Researcher: A tyrosine flanked by methionines marks this site on an iron-sulfur cluster assembly protein, beside a surface rich in acidic side chains.

The target sequence is: MSMGSDMYRQQILDHYRNPRNQGELPEPSFTHEGYNPSCGDELEFDVALDDDGETIAHVAFRGDGCAISQASASMLSEELPGMTLAEVDALDRDDILDMLGVEVTPMRIKCAVLSEKVVQDGAEIYTGDGDEADRTTTEDDA

The starting design, a helical minibinder of 81 residues, is: SREYRAFVAFDASQFRFVRLLKRLGDQEAVARHKAFIRAFRRGTRTAESRLRALSRLRRRLGGNARARRYIAFLRGEIRSQ

A model of the two together, with the target as the first chain:
Amino acid sequence: MSMGSDMYRQQILDHYRNPRNQGELPEPSFTHEGYNPSCGDELEFDVALDDDGETIAHVAFRGDGCAISQASASMLSEELPGMTLAEVDALDRDDILDMLGVEVTPMRIKCAVLSEKVVQDGAEIYTGDGDEADRTTTEDDA
Amino acid sequence: SREYRAFVAFDASQFRFVRLLKRLGDQEAVARHKAFIRAFRRGTRTAESRLRALSRLRRRLGGNARARRYIAFLRGEIRSQ
């Protein structure tokens, strides 16, 4: 195993135990929540935009779940400020997995990407492009 | 902790450089830089090889001040290892 994987695991645990930007924003531009029912992960993001209505100024998140989902949300929360909503829309699975830096089993991929999808879906609803589903999830009402 | 903090700064700069490359529309550079990072994490590429790849990118991106700053930072961190 490479030396780098130990540091990435430390970073995962650090963000899980000491999440950055956890909480609420007083006046967010949008708030959106999502669930990963397979692992029981829950995430909610507040996003505040700059005056241009396009660039992210601040974020906060809250939720519960496995270390991968919480660390992903925490790490993403540090990357989002300064990104435009178009750049957020362009994030893909590989970007999130590269950010985490560890190998993620196929089962854990949904845990890893929940943060990205919540912010992307919230942004789509905010801009009027995707408002038919109110939550990011394959929620089972059972 | 100081070693960990240096790792965090280095890792964040690599991720942000990928984002800058995407913003510049250079998808080939994106793919190559991502592949290089993954190989470096696995220990299958040398620091010298990585420094050469960054020098090639700097020559291509030389008009972009932010790209130059990220590349200079990454080169300094690789050399200090």

How do the two meet?

Modeller: Every structure and binding outcome here comes from computation, with no measurement behind it. The tyrosine is target Y8, contacted by binder F7 and D11 on helix 1 and R41 on helix 2. Binder F15 lies against target M99, while arginines and lysines on both helices pair with the target's acids.

Researcher: What does R41N do?

Modeller: It is predicted to impair binding. Binder R41 hydrogen-bonds to target Y8 and the D98 backbone, and the shorter asparagine may lack that reach in this setting. The variant has no reliable placement to confirm this, and the start remains the incumbent.

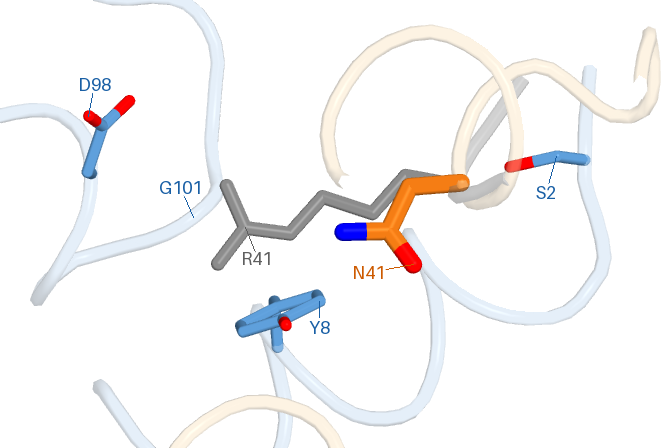
R41N overlaid on the earlier pose, with the old side chain gray, the new one orange, and target S2, Y8, D98 and G101 blue. Each close-up shows one of several predicted models, with close polar atoms joined by dashes; the discussion ignores those that don't recur across predictions.

Researcher: And F15V/R23A, on helix 1?

Modeller: The pair is expected to hurt. Valine replaces a ring resting on target E79, D95 and M99, and alanine cannot keep the salt bridge to target E87. With the resulting pose uncertain, either loss could be responsible.

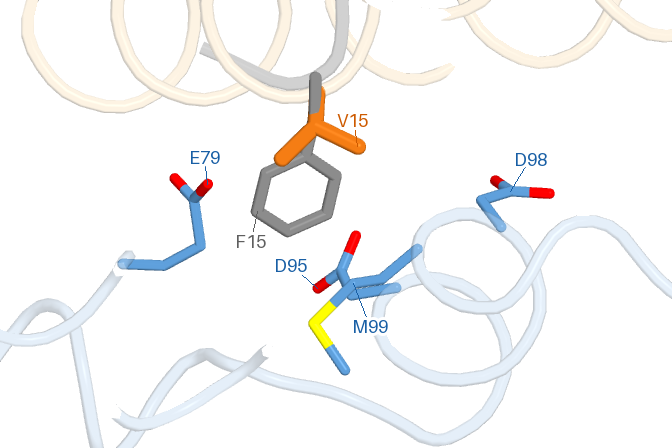
F15V overlaid on the earlier pose, near target E79, D95 and M99.

Researcher: What about K34Y, on helix 2?

Modeller: That swap is predicted to be deleterious. The lysine pairs with target D95, and an uncharged ring probably suits this acidic patch less well, though its position is unresolved.

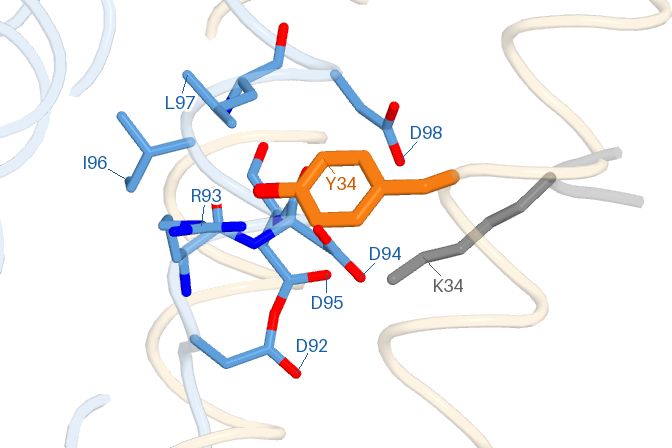
K34Y overlaid on the earlier pose, beside target D92, D94 and D95.

Researcher: How does A12R fare, on helix 1?

Modeller: It is predicted to improve binding and becomes the incumbent. Alanine only grazes target E79, whereas the long, positive arginine forms a salt bridge with it. Binder R19 gives up its own bridge to that glutamate, apparently a worthwhile trade.

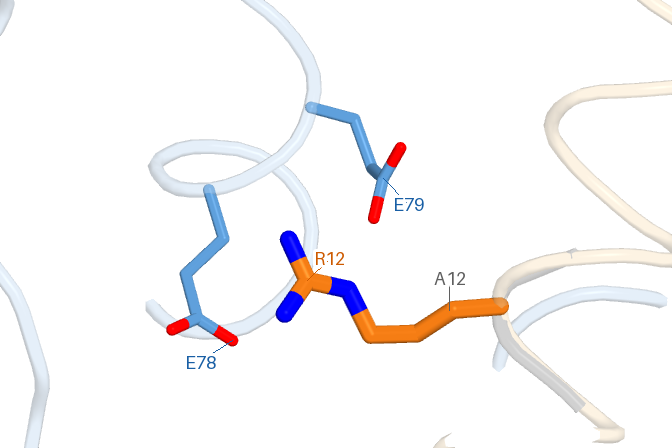
A12R with target E78 and E79.

Researcher: What comes of Q14M/R23L?

Modeller: Binding is predicted to weaken. Binder Q14 has only marginal contact with target Y8, so losing the charge that binder R23 offers target E87 seems the likelier cause. The swaps are not separated, however, and no dependable pose emerges.

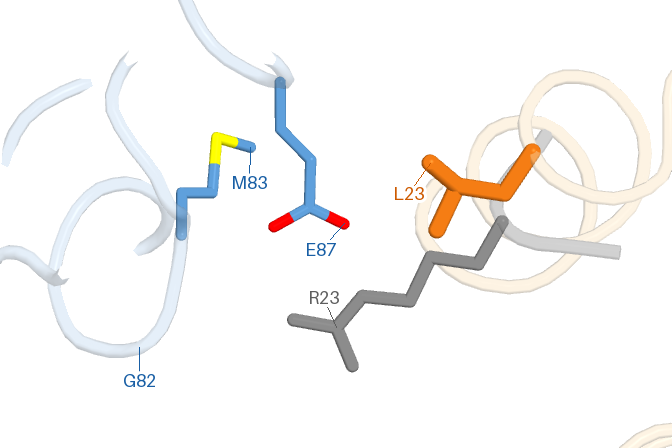
R23L with target G82, M83 and E87.

Researcher: And F7I/R12Y?

Modeller: This variant is expected to hurt badly. It removes both the ring lying against target M7, Y8 and Q11 and the arginine newly paired with target E79. Where the replacements sit is unclear, and either could contribute.

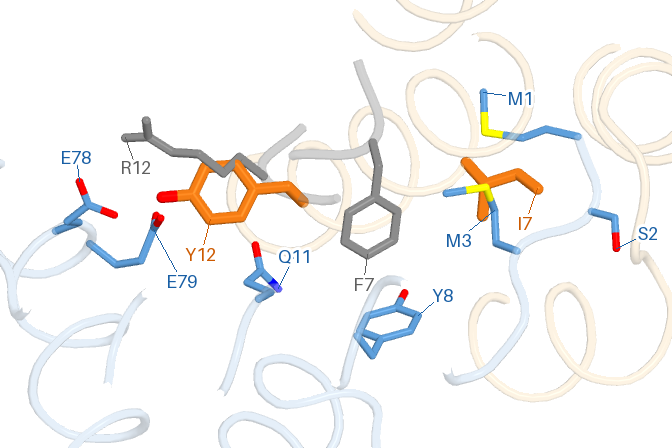
F7I/R12Y overlaid on the earlier pose, near target Y8, Q11, E78 and E79.

Researcher: What does F7L do alone?

Modeller: It is predicted to impair binding severely, leaving no trustworthy pose. Leucine is still hydrophobic, which suggests that the surface formed by target M7, Y8 and Q11 prefers the broad, flat face of phenylalanine.

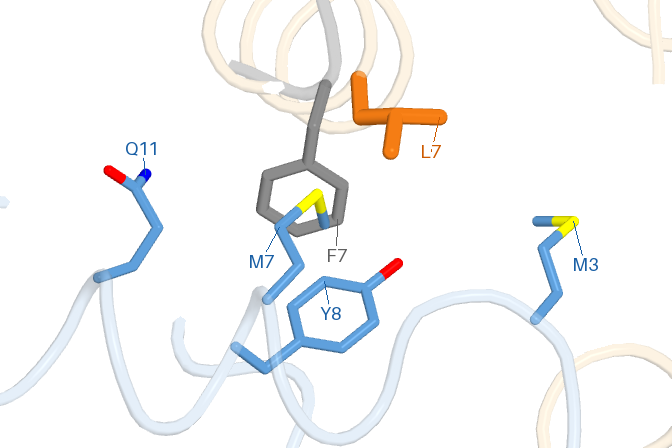
F7L with target M3, M7, Y8 and Q11.

Researcher: How about R41N/E77Y?

Modeller: Together they are predicted to strengthen binding greatly, and both enter the incumbent. Binder R41 touches target Y8 and G101 and pairs with D98; its replacement, N41, rests against target Y8 and hydrogen-bonds to it. Binder D11 shifts from target Y8 to M99, binder F15 gains target L91, and binder K22 bonds to the target A90 backbone, although binder K34 loses its bridge to target D95.

Researcher: How does that square with R41N alone?

Modeller: The contacts don't explain the reversal. Binder Y77, on helix 4, makes no lasting target contact, and this background also carries A12R, so neither swap can take the credit alone.

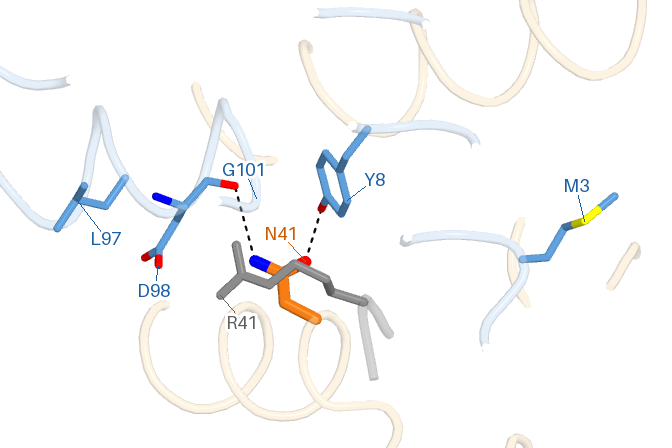
R41N with target Y8, D98 and G101.

Researcher: What follows from Y4F/R23E, both on helix 1?

Modeller: The combination is predicted to be strongly deleterious. Phenylalanine lacks the hydroxyl for a hydrogen bond to target D14, and glutamate puts a negative charge where arginine pairs with target E87. Repulsion is plausible, but there is no reliable pose to show it.

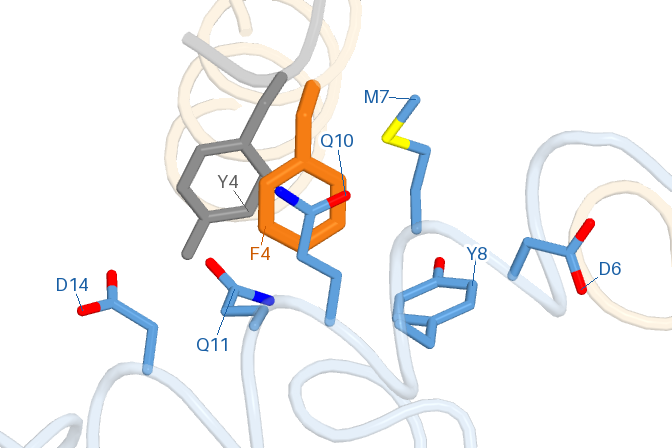
Y4F overlaid on the earlier pose, near target M7, Q10, Q11 and D14.

Researcher: And R12Y/R38K?

Modeller: Binding is predicted to weaken sharply. Tyrosine cannot keep the salt bridge to target E79, and lysine, though positive, may not span target D94 and D98 as arginine does from helix 2. The variant's placement is uncertain, as is each swap's share.

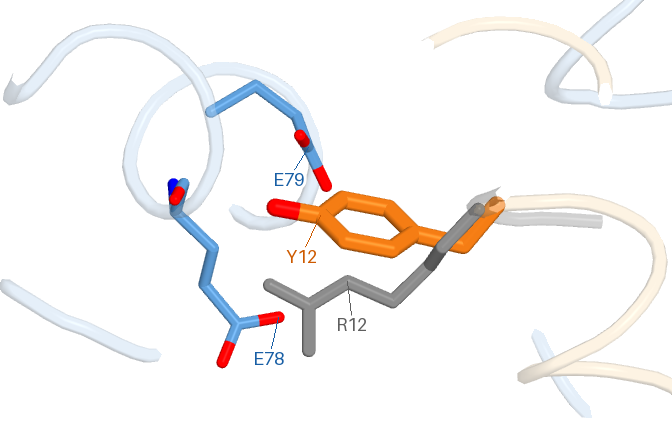
R12Y overlaid on the earlier pose, beside target E78 and E79.

Researcher: What about D11R/R50Q?

Modeller: This pair is expected to help, and both swaps carry forward. Binder D11 touches target M99 and hydrogen-bonds to target Q11. Arginine keeps that bond, lies against target Y8 and donates hydrogen bonds to the target backbone at D98, M99 and L100. Binder R12 gains a bond to the target E78 backbone and binder R19 gains target L91 and D95, while binder Y4 and K34 lose target M7 and D94, respectively. Binder position 50, on helix 3, has no steady contact either way, so the arginine is the likelier contributor, though nothing isolates it.

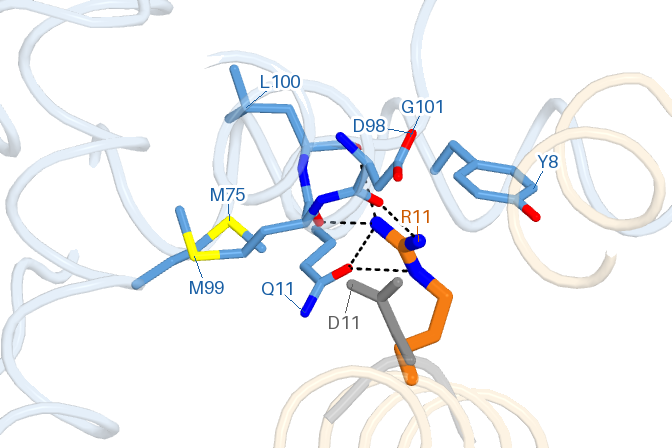
D11R with target Y8, Q11, D98, M99 and L100.

Researcher: How does E3R compare?

Modeller: It is predicted to be neutral, so the incumbent keeps E3. Either side chain leans on target M7 from the start of helix 1, suggesting that charge matters little there.

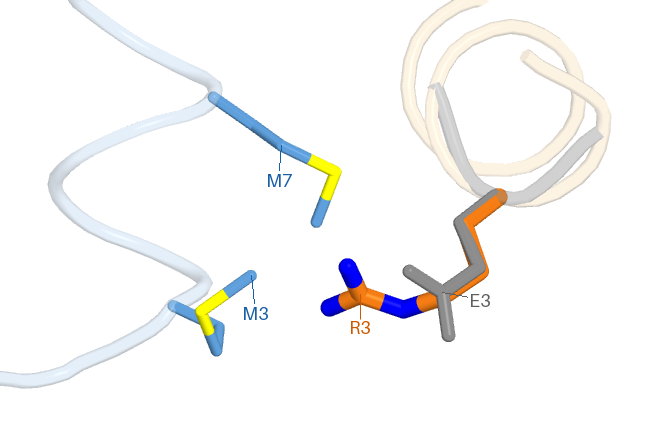
E3R with target M3 and M7.

Researcher: And R11N/F15R?

Modeller: That variant is predicted to impair binding heavily. Binder N11 hydrogen-bonds to target Y8 but misses the backbone that arginine reaches. Binder R15 lacks the ring's contacts with target L91 and D95 and pairs with target E79, while binder R12 and R16 lose their bridges to it. Shorter reach and competition for that glutamate may both matter.

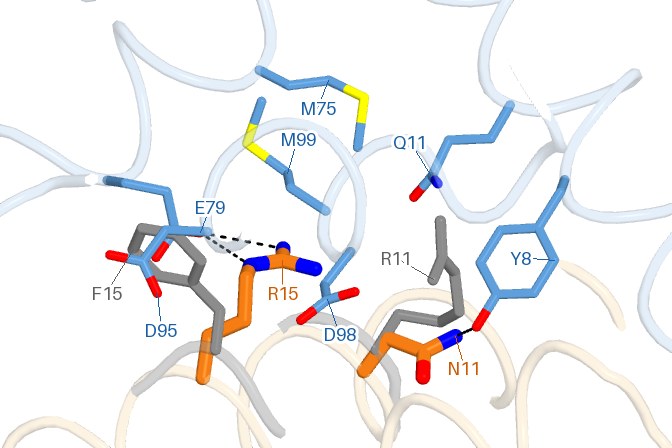
R11N/F15R with target Y8, E79, D95, D98 and M99.

Researcher: What does I37H do, on helix 2?

Modeller: It is expected to hurt. Histidine touches target D98 as isoleucine does, but binder R11 loses its bonds to the target backbone from D98 to L100. That indirect cost seems to outweigh added packing against target M7 and Q11.

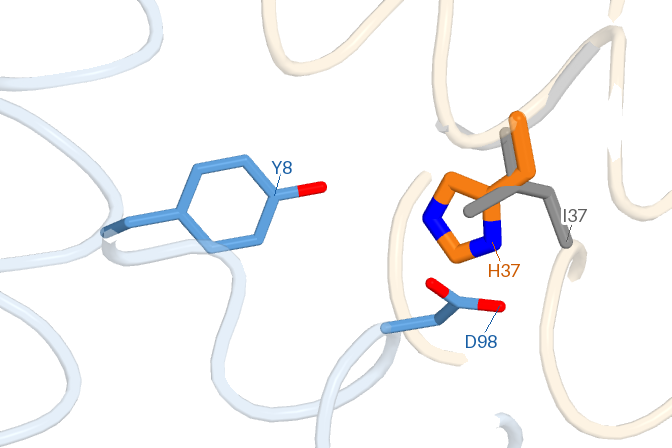
I37H with target Y8 and D98.

Researcher: How about Y4F/R23K?

Modeller: Predicted binding is about unchanged, and the incumbent stays. Binder F4 loses target D14 but keeps Q10 and Q11 and picks up M7, while lysine preserves the bridge to target E87. This points to the charge reversal as the trouble in Y4F/R23E, although the backgrounds differ.

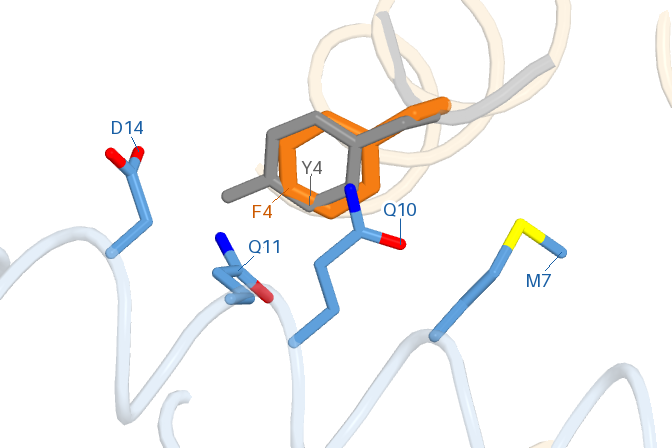
Y4F with target M7, Q10, Q11 and D14.

Researcher: And R11I/K34Y?

Modeller: These swaps are predicted to weaken binding. Isoleucine nestles against target Y8 and M99, but its side chain cannot form hydrogen bonds. Tyrosine trades salt bridges with target D92 and D95 for packing and a hydrogen bond at D95. Either loss could account for the result.

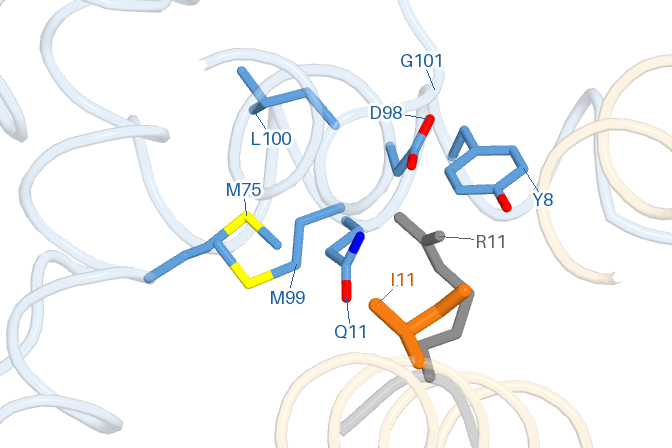
R11I with target Y8, Q11, D98, M99 and L100.

Researcher: What happens with I37Y?

Modeller: It is predicted to be deleterious. Tyrosine leaves target D98 and hydrogen-bonds to target Y8, and binder R11 again loses its bonds to the target backbone. As with histidine, a ring here appears to disturb the arginine.

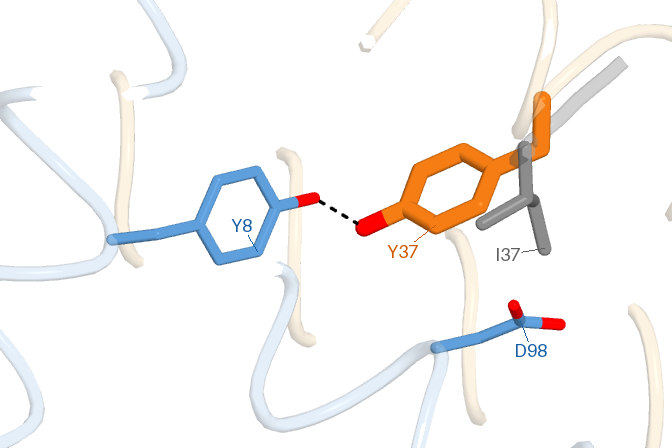
I37Y with target Y8 and D98.

Researcher: Which design ranks highest overall?

Modeller: The incumbent carrying D11R/A12R/R41N/R50Q/E77Y, which has a confidently modelled interface and is predicted to bind far better than the start.

Its sequence is: SREYRAFVAFRRSQFRFVRLLKRLGDQEAVARHKAFIRAFNRGTRTAESQLRALSRLRRRLGGNARARRYIAFLRGYIRSQ

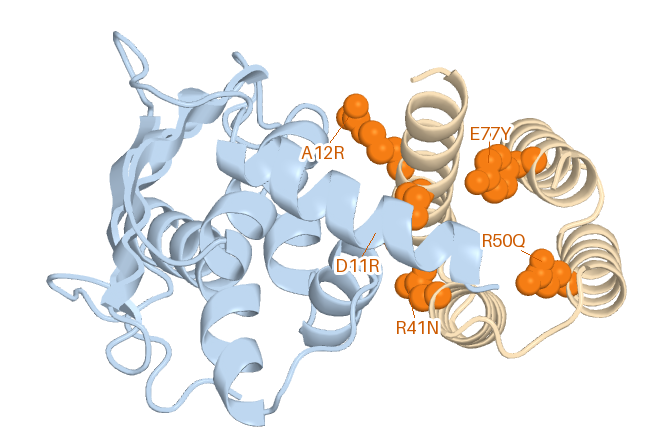
The whole final complex, with the target pale blue, the binder pale orange and side chains that differ from the start as orange spheres.

Researcher: What does this target want from a binder?

Modeller: The predictions favor aromatic packing surrounded by positive charge. On helix 1, that means phenylalanine at binder position 7, against target M7 and Y8, and probably at 15, against target L91 and M99. They favor arginine at binder 11, reaching the target backbone from D98 to L100, and at 12, pairing with target E78 and E79. Positive side chains also seem preferred at binder 23, facing target E87, and at 34 and 38, facing the target aspartates from D92 to D98.

On helix 2, isoleucine suits position 37, while asparagine at 41 is favored only in designs also carrying A12R and E77Y. Binder position 3 tolerates either charge, and position 4 appears to accept tyrosine or phenylalanine. The predictions argue against aliphatic replacements for binder F7, rings at 34 or 37 and, on the evidence of paired swaps, shorter side chains at 11 or loss of positive charge at 12 or 23.